The target is a DUF465 domain-containing protein from Acidobacteriota.

Target sequence: MPSRPSLPTFPSAAGGAACQSVRGGLTDEEVAIAREIRALKEEERALRRALREAERDQRPALQARLAALRAQGLELVARREEARHRRMVLLGHEAP

Starting nanobody (both chains numbered sequentially): EVQLVESGGGLVQAGGSLRLSCVASGIDVRISIMAWYRQPPGNERDWVATIARRGTVYADSVKGRFTVSRDNAKNTLYLQMNSLEPEDTATYYCWDLNDDIWGQGTLVTVSS

Co-folded model of the target and the binder:
């Protein structure tokens, strides 16, 4: 017998995600995360400049803030990948 | 006790100008590293500008339109906002790095 496609491979959740708008090949969710990442990178540059000019007693607080932004950046990158995957599942390119 | 109080928000038409104030107590704005952030309705907080001892760095979205300044006699940080756009609608907060303290915020609404 010829190989049949398995049962519809898209879970109900993939079908339920079809209502997001897409811009430039990205969903609204992906666009929002990209904006957050860009803003975070801009703030990071400002903190690095402030750190170069800082008095010694201000450096630990600046370094702690910079570390917090880097941790937030890792979370945002993970969220962006999850959003990309959701889009690819919706488009039939990846499994759930 | 460190406190920051923002004021000066309101309703303004696109293209207009508005000046926000952040009155500080318990810190010295001359030497503090401070910042402005904004939170658009239904969105996460966005960075606007950081003021350090030797200058100010601005987010690209506001550069050339917004200016931070200090009034040392009043221990106050200002945000002058020109050429306002509807996308500038947000609650604006000032922030002090050393104490990691925010003010209560002041709402700016820019209408078309």
């Amino acid at each position: 017998m010829p190989s049949r496609p398995s049962l519809p491979t898209f879970p109900s959740a993939a079908g339920g995600a079809a209502c997001q708008s897409v811009r430039g090949g990205l969903t609204d969710e992906e666009v929002a995360i990209a904006r957050e990442i860009r803003a975070l990178k801009e703030e990071e540059r400002a903190l690095r400049r402030a750190l170069r000019e800082a008095e010694r007693d201000q450096r630990p607080a600046l370094q702690a803030r910079l570390a917090a932004l880097r941790a937030q950046g890792l979370e945002l990158v993970a969220r962006r990948e999850e959003a990309r995957h959701r889009r690819m599942v919706l488009l039939g390119h990846e499994a759930p | 006790e460190v406190q920051l109080v923002e004021s000066g928000g309101g309703l303004v038409q696109a293209g207009g100008s508005l000046r926000l104030s952040c009155v500080a107590s318990g810190i010295d704005v001359r030497i503090s590293i401070m910042a402005w952030y904004r939170q658009p309705p239904g969105n996460e907080r966005d960075w606007v500008a950081t003021i350090a001892r030797r200058g100010t760095v601005y987010a690209d979205s506001v550069k050339g339109r917004f200016t931070v300044s200090r009034d040392n006699a009043k221990n106050t940080l200002y945000l002058q906002m020109n050429s306002l756009e509807p996308e500038d609608t947000a609650t604006y907060y000032c922030w002090d790095l050393n104490d990691d303290i925010w003010g209560q915020g002041t709402l700016v609404t820019v209408s078309s």

All structures here are models, and every effect on binding comes from a calculation rather than an experiment.

Round 1 tries R54N+G55H+V57D in the nanobody's CDR2. R54 lies against target E53, V57 against target A46 and R49, and G55 has no steady partner. The variant comes out behind the starting design in the prediction. It has no reliable pose, so contacts cannot explain the loss.

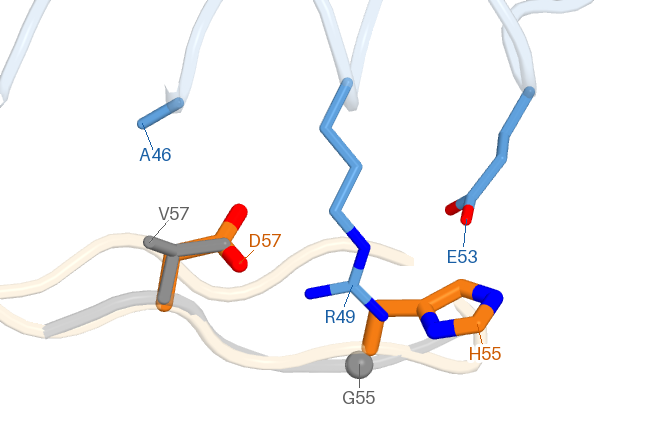
V57D and G55H overlaid on the starting pose near target A46, R49 and E53, with old side chains gray, new ones orange and target residues blue. These views use one predicted model apiece and draw its polar contacts as dashes; the description keeps to bonds found in a majority of the models.

Round 2 is R53G+R54Y+N98K. The CDR2 arginines meet target E55 and E53, the former through a salt bridge, while N98 in CDR3 grazes target A61. The prediction puts this far behind, with no dependable placement. Removing both positive charges beside target glutamates is a plausible cause.

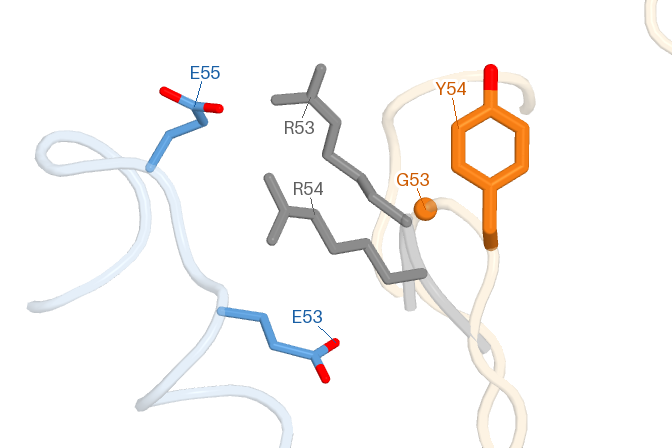
R54Y and R53G on the starting pose, near target E53 and E55.

Round 3 brings R30S+V57A+L97E. R30 has no lasting contact, V57 covers target A46 and R49, and L97 in CDR3 rests on target A61, L62 and R65. It comes out far behind in the prediction. The pose is uncertain, but glutamate may be a poor substitute against nonpolar A61 and L62.

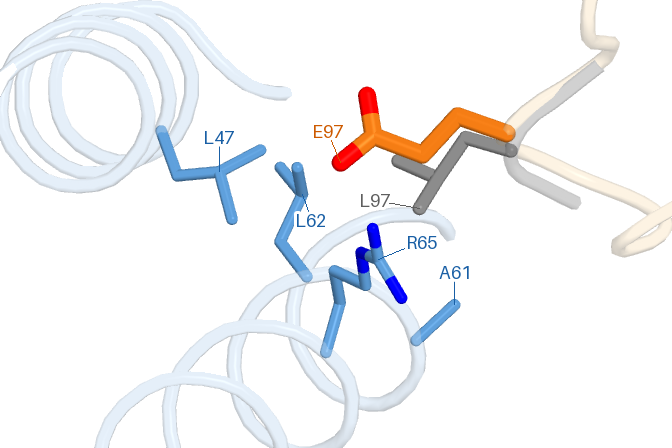
L97E on the starting pose, near target L47, A61, L62 and R65.

Round 4 combines S32N+R53G+N98D. S32 in CDR1 and N98 only brush target Q58 and A61, respectively, whereas R53 pairs with target E55. This one is predicted to fall behind, without a convincing pose. The missing arginine is again a suspect.

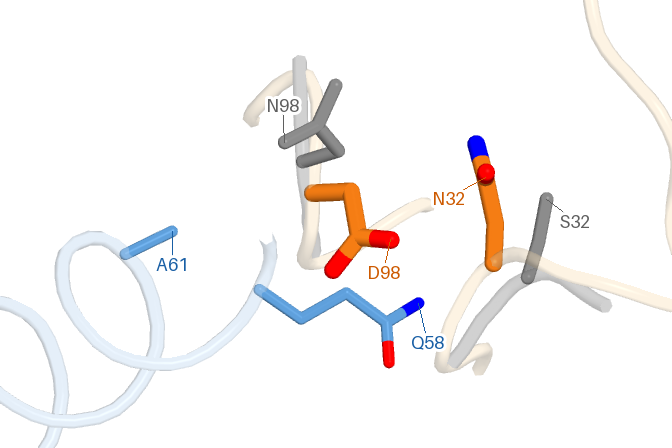
N98D and S32N on the starting pose, near target Q58 and A61.

In round 5, the mutations are I33V+A59Y+L97Y+N98T. I33 in CDR1 sits against target Q58 and L62, and L97 shares L62. A59 and N98 lightly touch target E42 and A61. The variant lands far behind in the prediction. No clear pose emerges, though reshaping both side chains at L62 could spoil the fit.

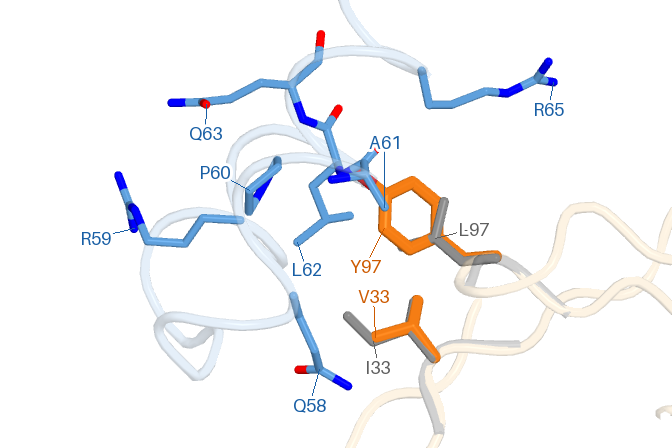
L97Y and I33V on the starting pose, near target Q58, A61, L62 and R65.

Round 6 tests T56A+A59G+L97R. T56 has no regular partner, A59 skims target E42, and L97 covers target A61, L62 and R65. In the prediction it trails by a wide margin and finds no settled position. Arginine at 97 would bring charge to nonpolar surface, next to the like-charged target R65.

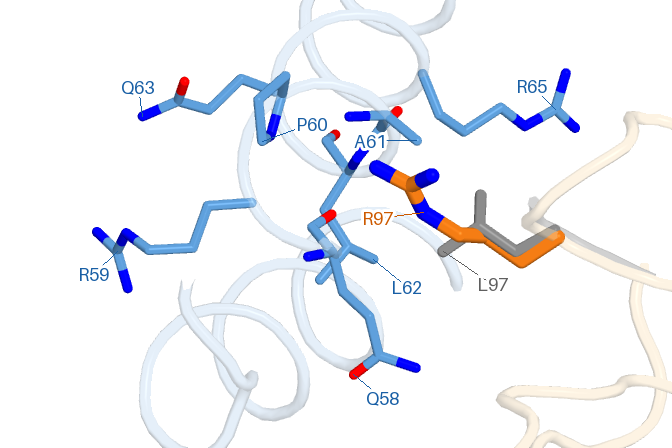
L97R on the starting pose, near target A61, L62 and R65.

Round 7 makes I33W+T50I+R54W+G55K. I33 contacts target Q58 and L62, R54 contacts target E53, T50 grazes target A46, and G55 has no steady contact. The result is far behind in the prediction. Bulky tryptophans may crowd the interface, though there is no trustworthy pose to check.

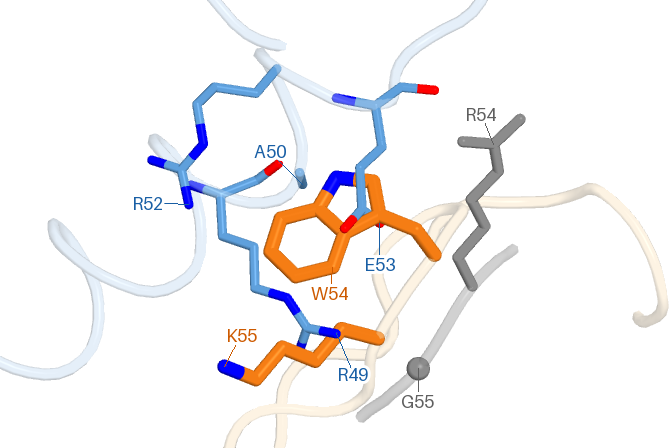
R54W and G55K on the starting pose, near target R49, A50 and E53.

Round 8 is I33V+R53Y+L97F, changing both binder residues on target L62 and the arginine paired with target E55. It comes out far behind in the prediction, with its placement unresolved. Either the lost salt bridge or the altered packing could be responsible.

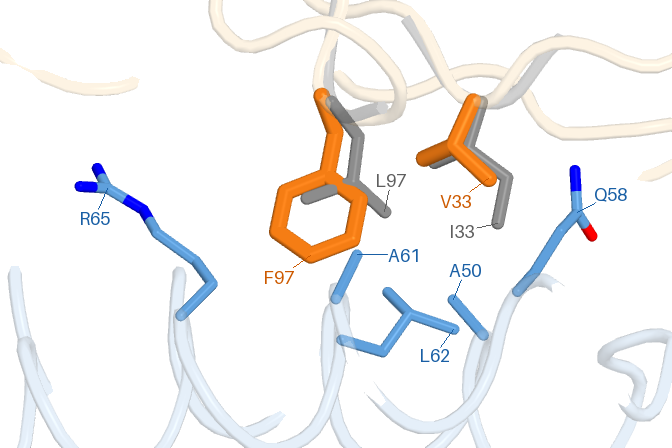
L97F and I33V on the starting pose, near target Q58, A61, L62 and R65.

Round 9 tries I31R+R54N+V57D. I31 in CDR1 has a backbone hydrogen bond to target Q58, R54 leans on target E53, and V57 on target A46 and R49. The variant comes out far ahead in the prediction and becomes the current lead. R31 keeps the backbone bond and adds a salt bridge to target E55. N54 stays against E53, and binder D57 keeps A46 while forming a salt bridge with R49. Framework E44 loses touch with target E36.

Both new charges face opposite charges, which probably explains the gain. Since R54N and V57D also appear in round 1, I31R looks important, although it is never tested alone.

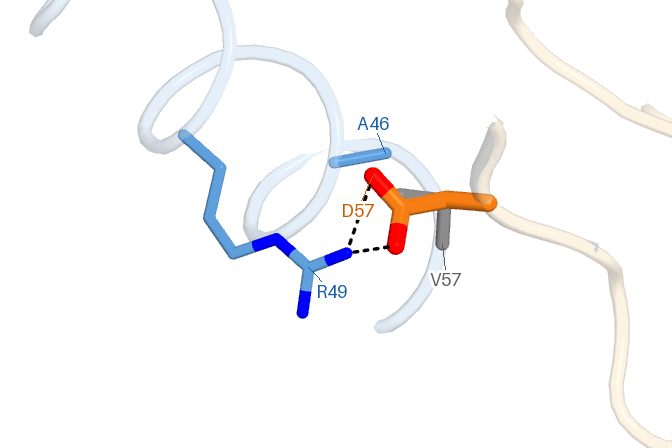
V57D near target A46 and R49, with the old binder overlaid on the new pose.

Round 10 adds S32N+A52G+G55H+D100N. S32 and A52 just reach target Q58 and A50, while G55 and D100 have no steady partners. The prediction places it ahead, so this is now the current lead. H55 lies against target R49, and the other new residues touch no more than before.

Elsewhere, binder R31 and N98 settle against target Q58, and N54 gains a backbone hydrogen bond to target E53. Binder I33, W95 and L97 lose packing on target Q58, R65 and A61, respectively. The histidine's extra surface and this small rearrangement may both help, but the credit belongs to the set.

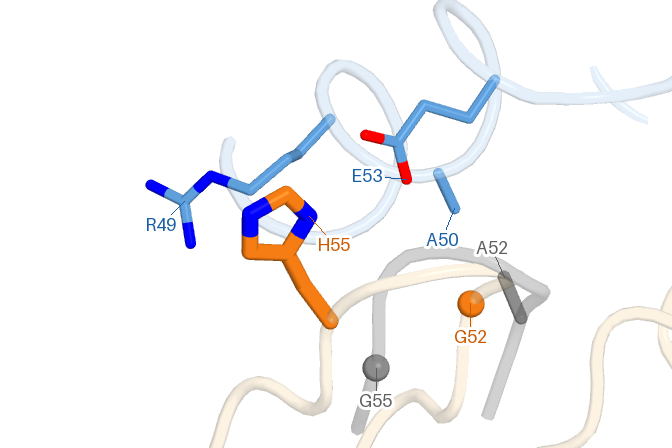
G55H and A52G near target R49, A50 and E53.

Round 11 is N54K+H55E+D57E+N98H. In the current lead, N54 bonds to target E53, H55 rests on target R49, binder D57 pairs with R49, and N98 hydrogen-bonds to target Q58. This comes out behind in the prediction. K54 and E57 preserve the old contacts, but binder E55 leaves R49 and H98 touches Q58 without the hydrogen bond. Those losses seem to outweigh new bonds from binder N32 and R53 to target Q58 and E53.

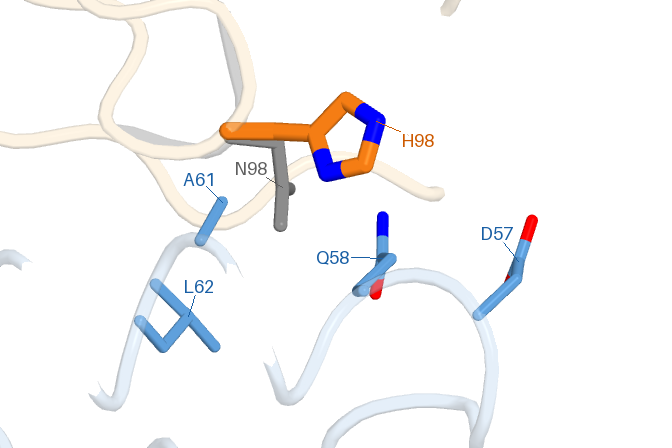
N98H near target D57, Q58, A61 and L62.

Round 12 introduces T50R+N54F+L97P. T50 brushes target A46 and A50, N54 bonds to target E53, and L97 now only skims target L47, A61 and L62. It falls far behind in the prediction, with no credible pose. Proline could distort CDR3, and arginine may be too large beside the alanines.

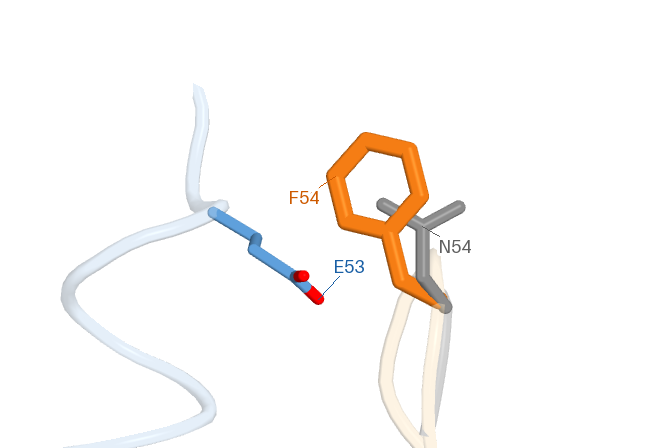
N54F on the lead's pose, near target E53.

Round 13 tests N54S+D57L+W95M. N54 bonds to target E53, binder D57 meets target A46 and R49, and W95 in CDR3 has no steady contact. The prediction is about level, and the current lead stays. S54 keeps the backbone bond and adds another hydrogen bond to E53. L57 covers A46 and R49 without a salt bridge, M95 reaches target R65, and I33 picks up target A50. The R49 salt bridge therefore seems replaceable, perhaps because other contacts compensate.

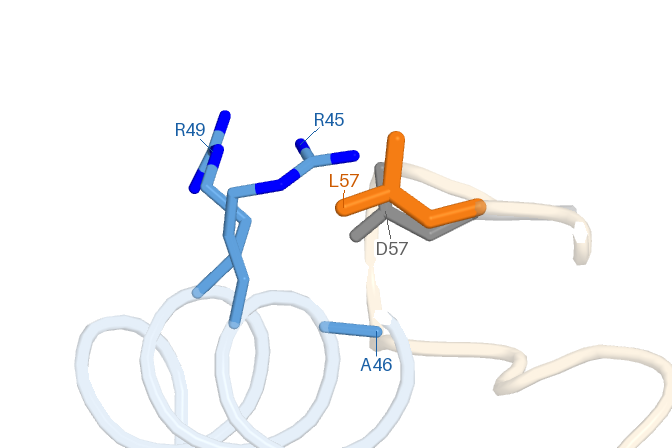
D57L near target R45, A46 and R49.

Round 14 makes R31S+N54R+H55G. R31 now has salt bridges to target E55 and D57 and contacts target Q58, while N54 and H55 meet target E53 and R49. The variant comes out far behind in the prediction and lacks a reliable pose. Serine cannot replace those salt bridges, a likely cost alongside the two CDR2 reversions.

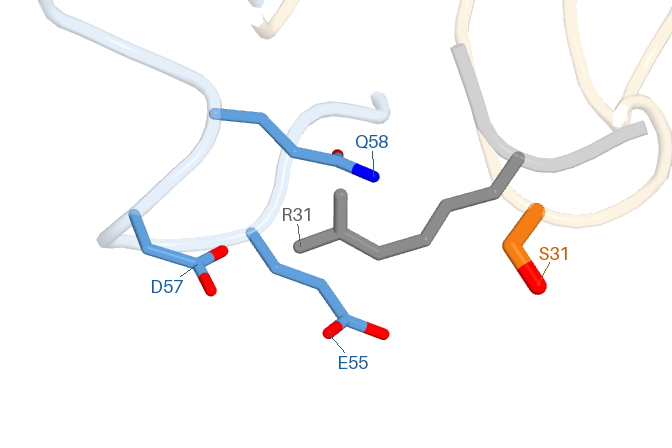
R31S near target E55, D57 and Q58.

Round 15 is R31S+R53G+L97P, replacing both arginines paired with target E55 and the leucine that grazes target L47, A61 and L62. The prediction leaves it far behind. The nanobody docks differently: S31 and G53 brush target K41 and R80, while P97 lies on target L26 and V31 with a backbone hydrogen bond to target R35. The arginines probably help fix the lead's orientation.

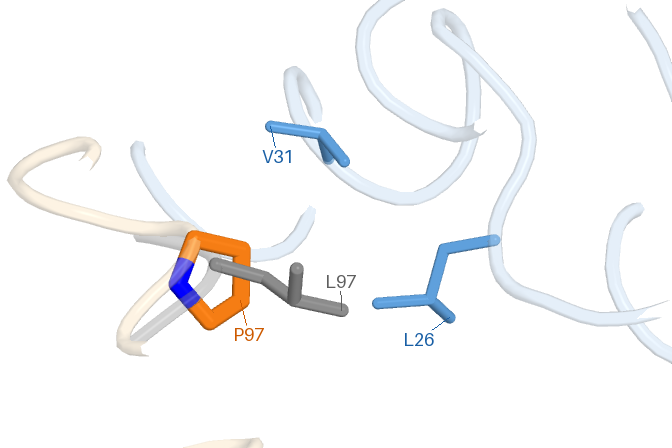
L97P near target L26 and V31, with the old binder overlaid on the new pose.

Round 16 combines R31Q+D57E+N98D+N100G. R31 pairs with target E55 and D57, binder D57 with target R49, and N98 bonds to target Q58. N100 has no regular partner. It ends up far behind in the prediction, with no firm placement. Glutamate at 57 keeps its salt bridge in round 11, so suspicion falls more on neutralizing R31 and adding an acid at 98.

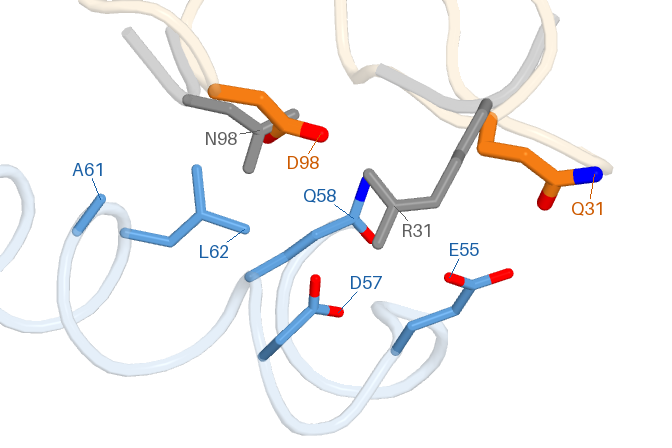
N98D and R31Q on the lead's pose, near target E55, D57 and Q58.

Round 17 tries R31K+I33T+R53P+N98Y. Both arginines pair with target E55, I33 rests on target L62, and N98 bonds to target Q58. This too is predicted far behind, without a clear pose. Keeping a positive charge at 31 does not rescue the set, though lysine itself cannot be judged amid so much change.

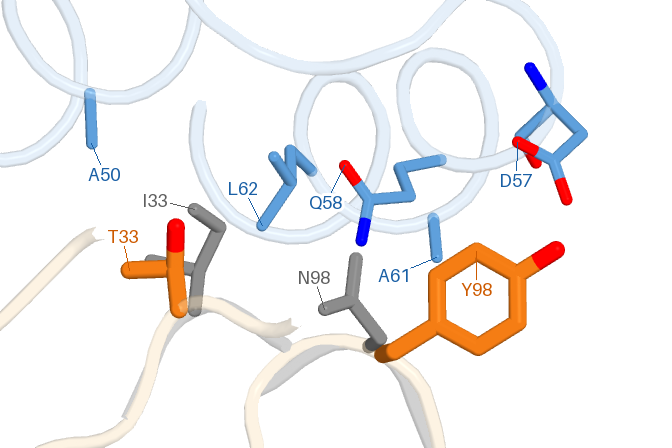
N98Y and I33T on the lead's pose, near target D57, Q58, A61 and L62.

Round 18 is R53M+D57S+W95R+L97S. R53 and binder D57 form salt bridges with target E55 and R49, while W95 and L97 make little contact. The variant comes out far behind in the prediction. No dependable pose is available, but losing both charge pairs while making CDR3 more polar is a reasonable explanation.

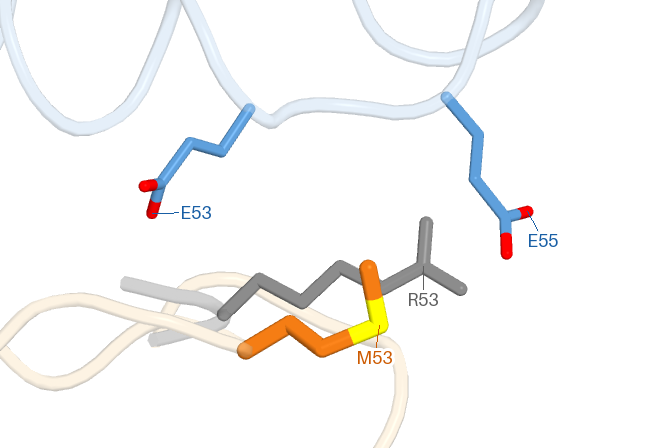
R53M on the lead's pose, near target E53 and E55.

The best design overall is the round 10 lead, carrying I31R+S32N+A52G+R54N+G55H+V57D+D100N. It is far ahead of the start in the prediction, with a confidently modelled interface.

Final sequence: EVQLVESGGGLVQAGGSLRLSCVASGIDVRRNIMAWYRQPPGNERDWVATIGRNHTDYADSVKGRFTVSRDNAKNTLYLQMNSLEPEDTATYYCWDLNDNIWGQGTLVTVSS

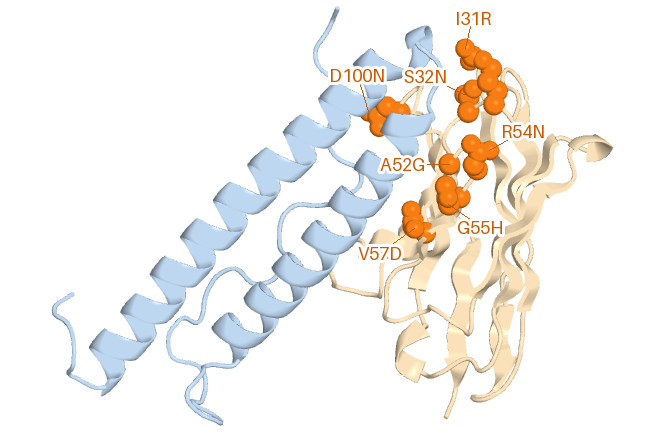
The final complex, with the target pale blue, the binder pale orange and mutated side chains as orange spheres.

Against this target, the predictions favor arginines at binder positions 31 and 53, facing the acidic patch of target E53, E55 and D57. Position 54 suits a small polar residue such as asparagine or serine beside target E53. Target R49 is met by histidine at 55 and aspartate at 57, though leucine at 57 holds level alongside other changes. Asparagine at 98 supplies a hydrogen bond to target Q58, and isoleucine at 33 covers target L62. Framework Y37, W47 and D60 contact the helical surface around target E42, E43, A46 and R65, but are never varied.

The predictions argue against removing either arginine, putting large aromatics at 54, or replacing I33, L97 or N98. Every variant with such a change falls behind, but always with several mutations at once, so these are patterns rather than isolated effects.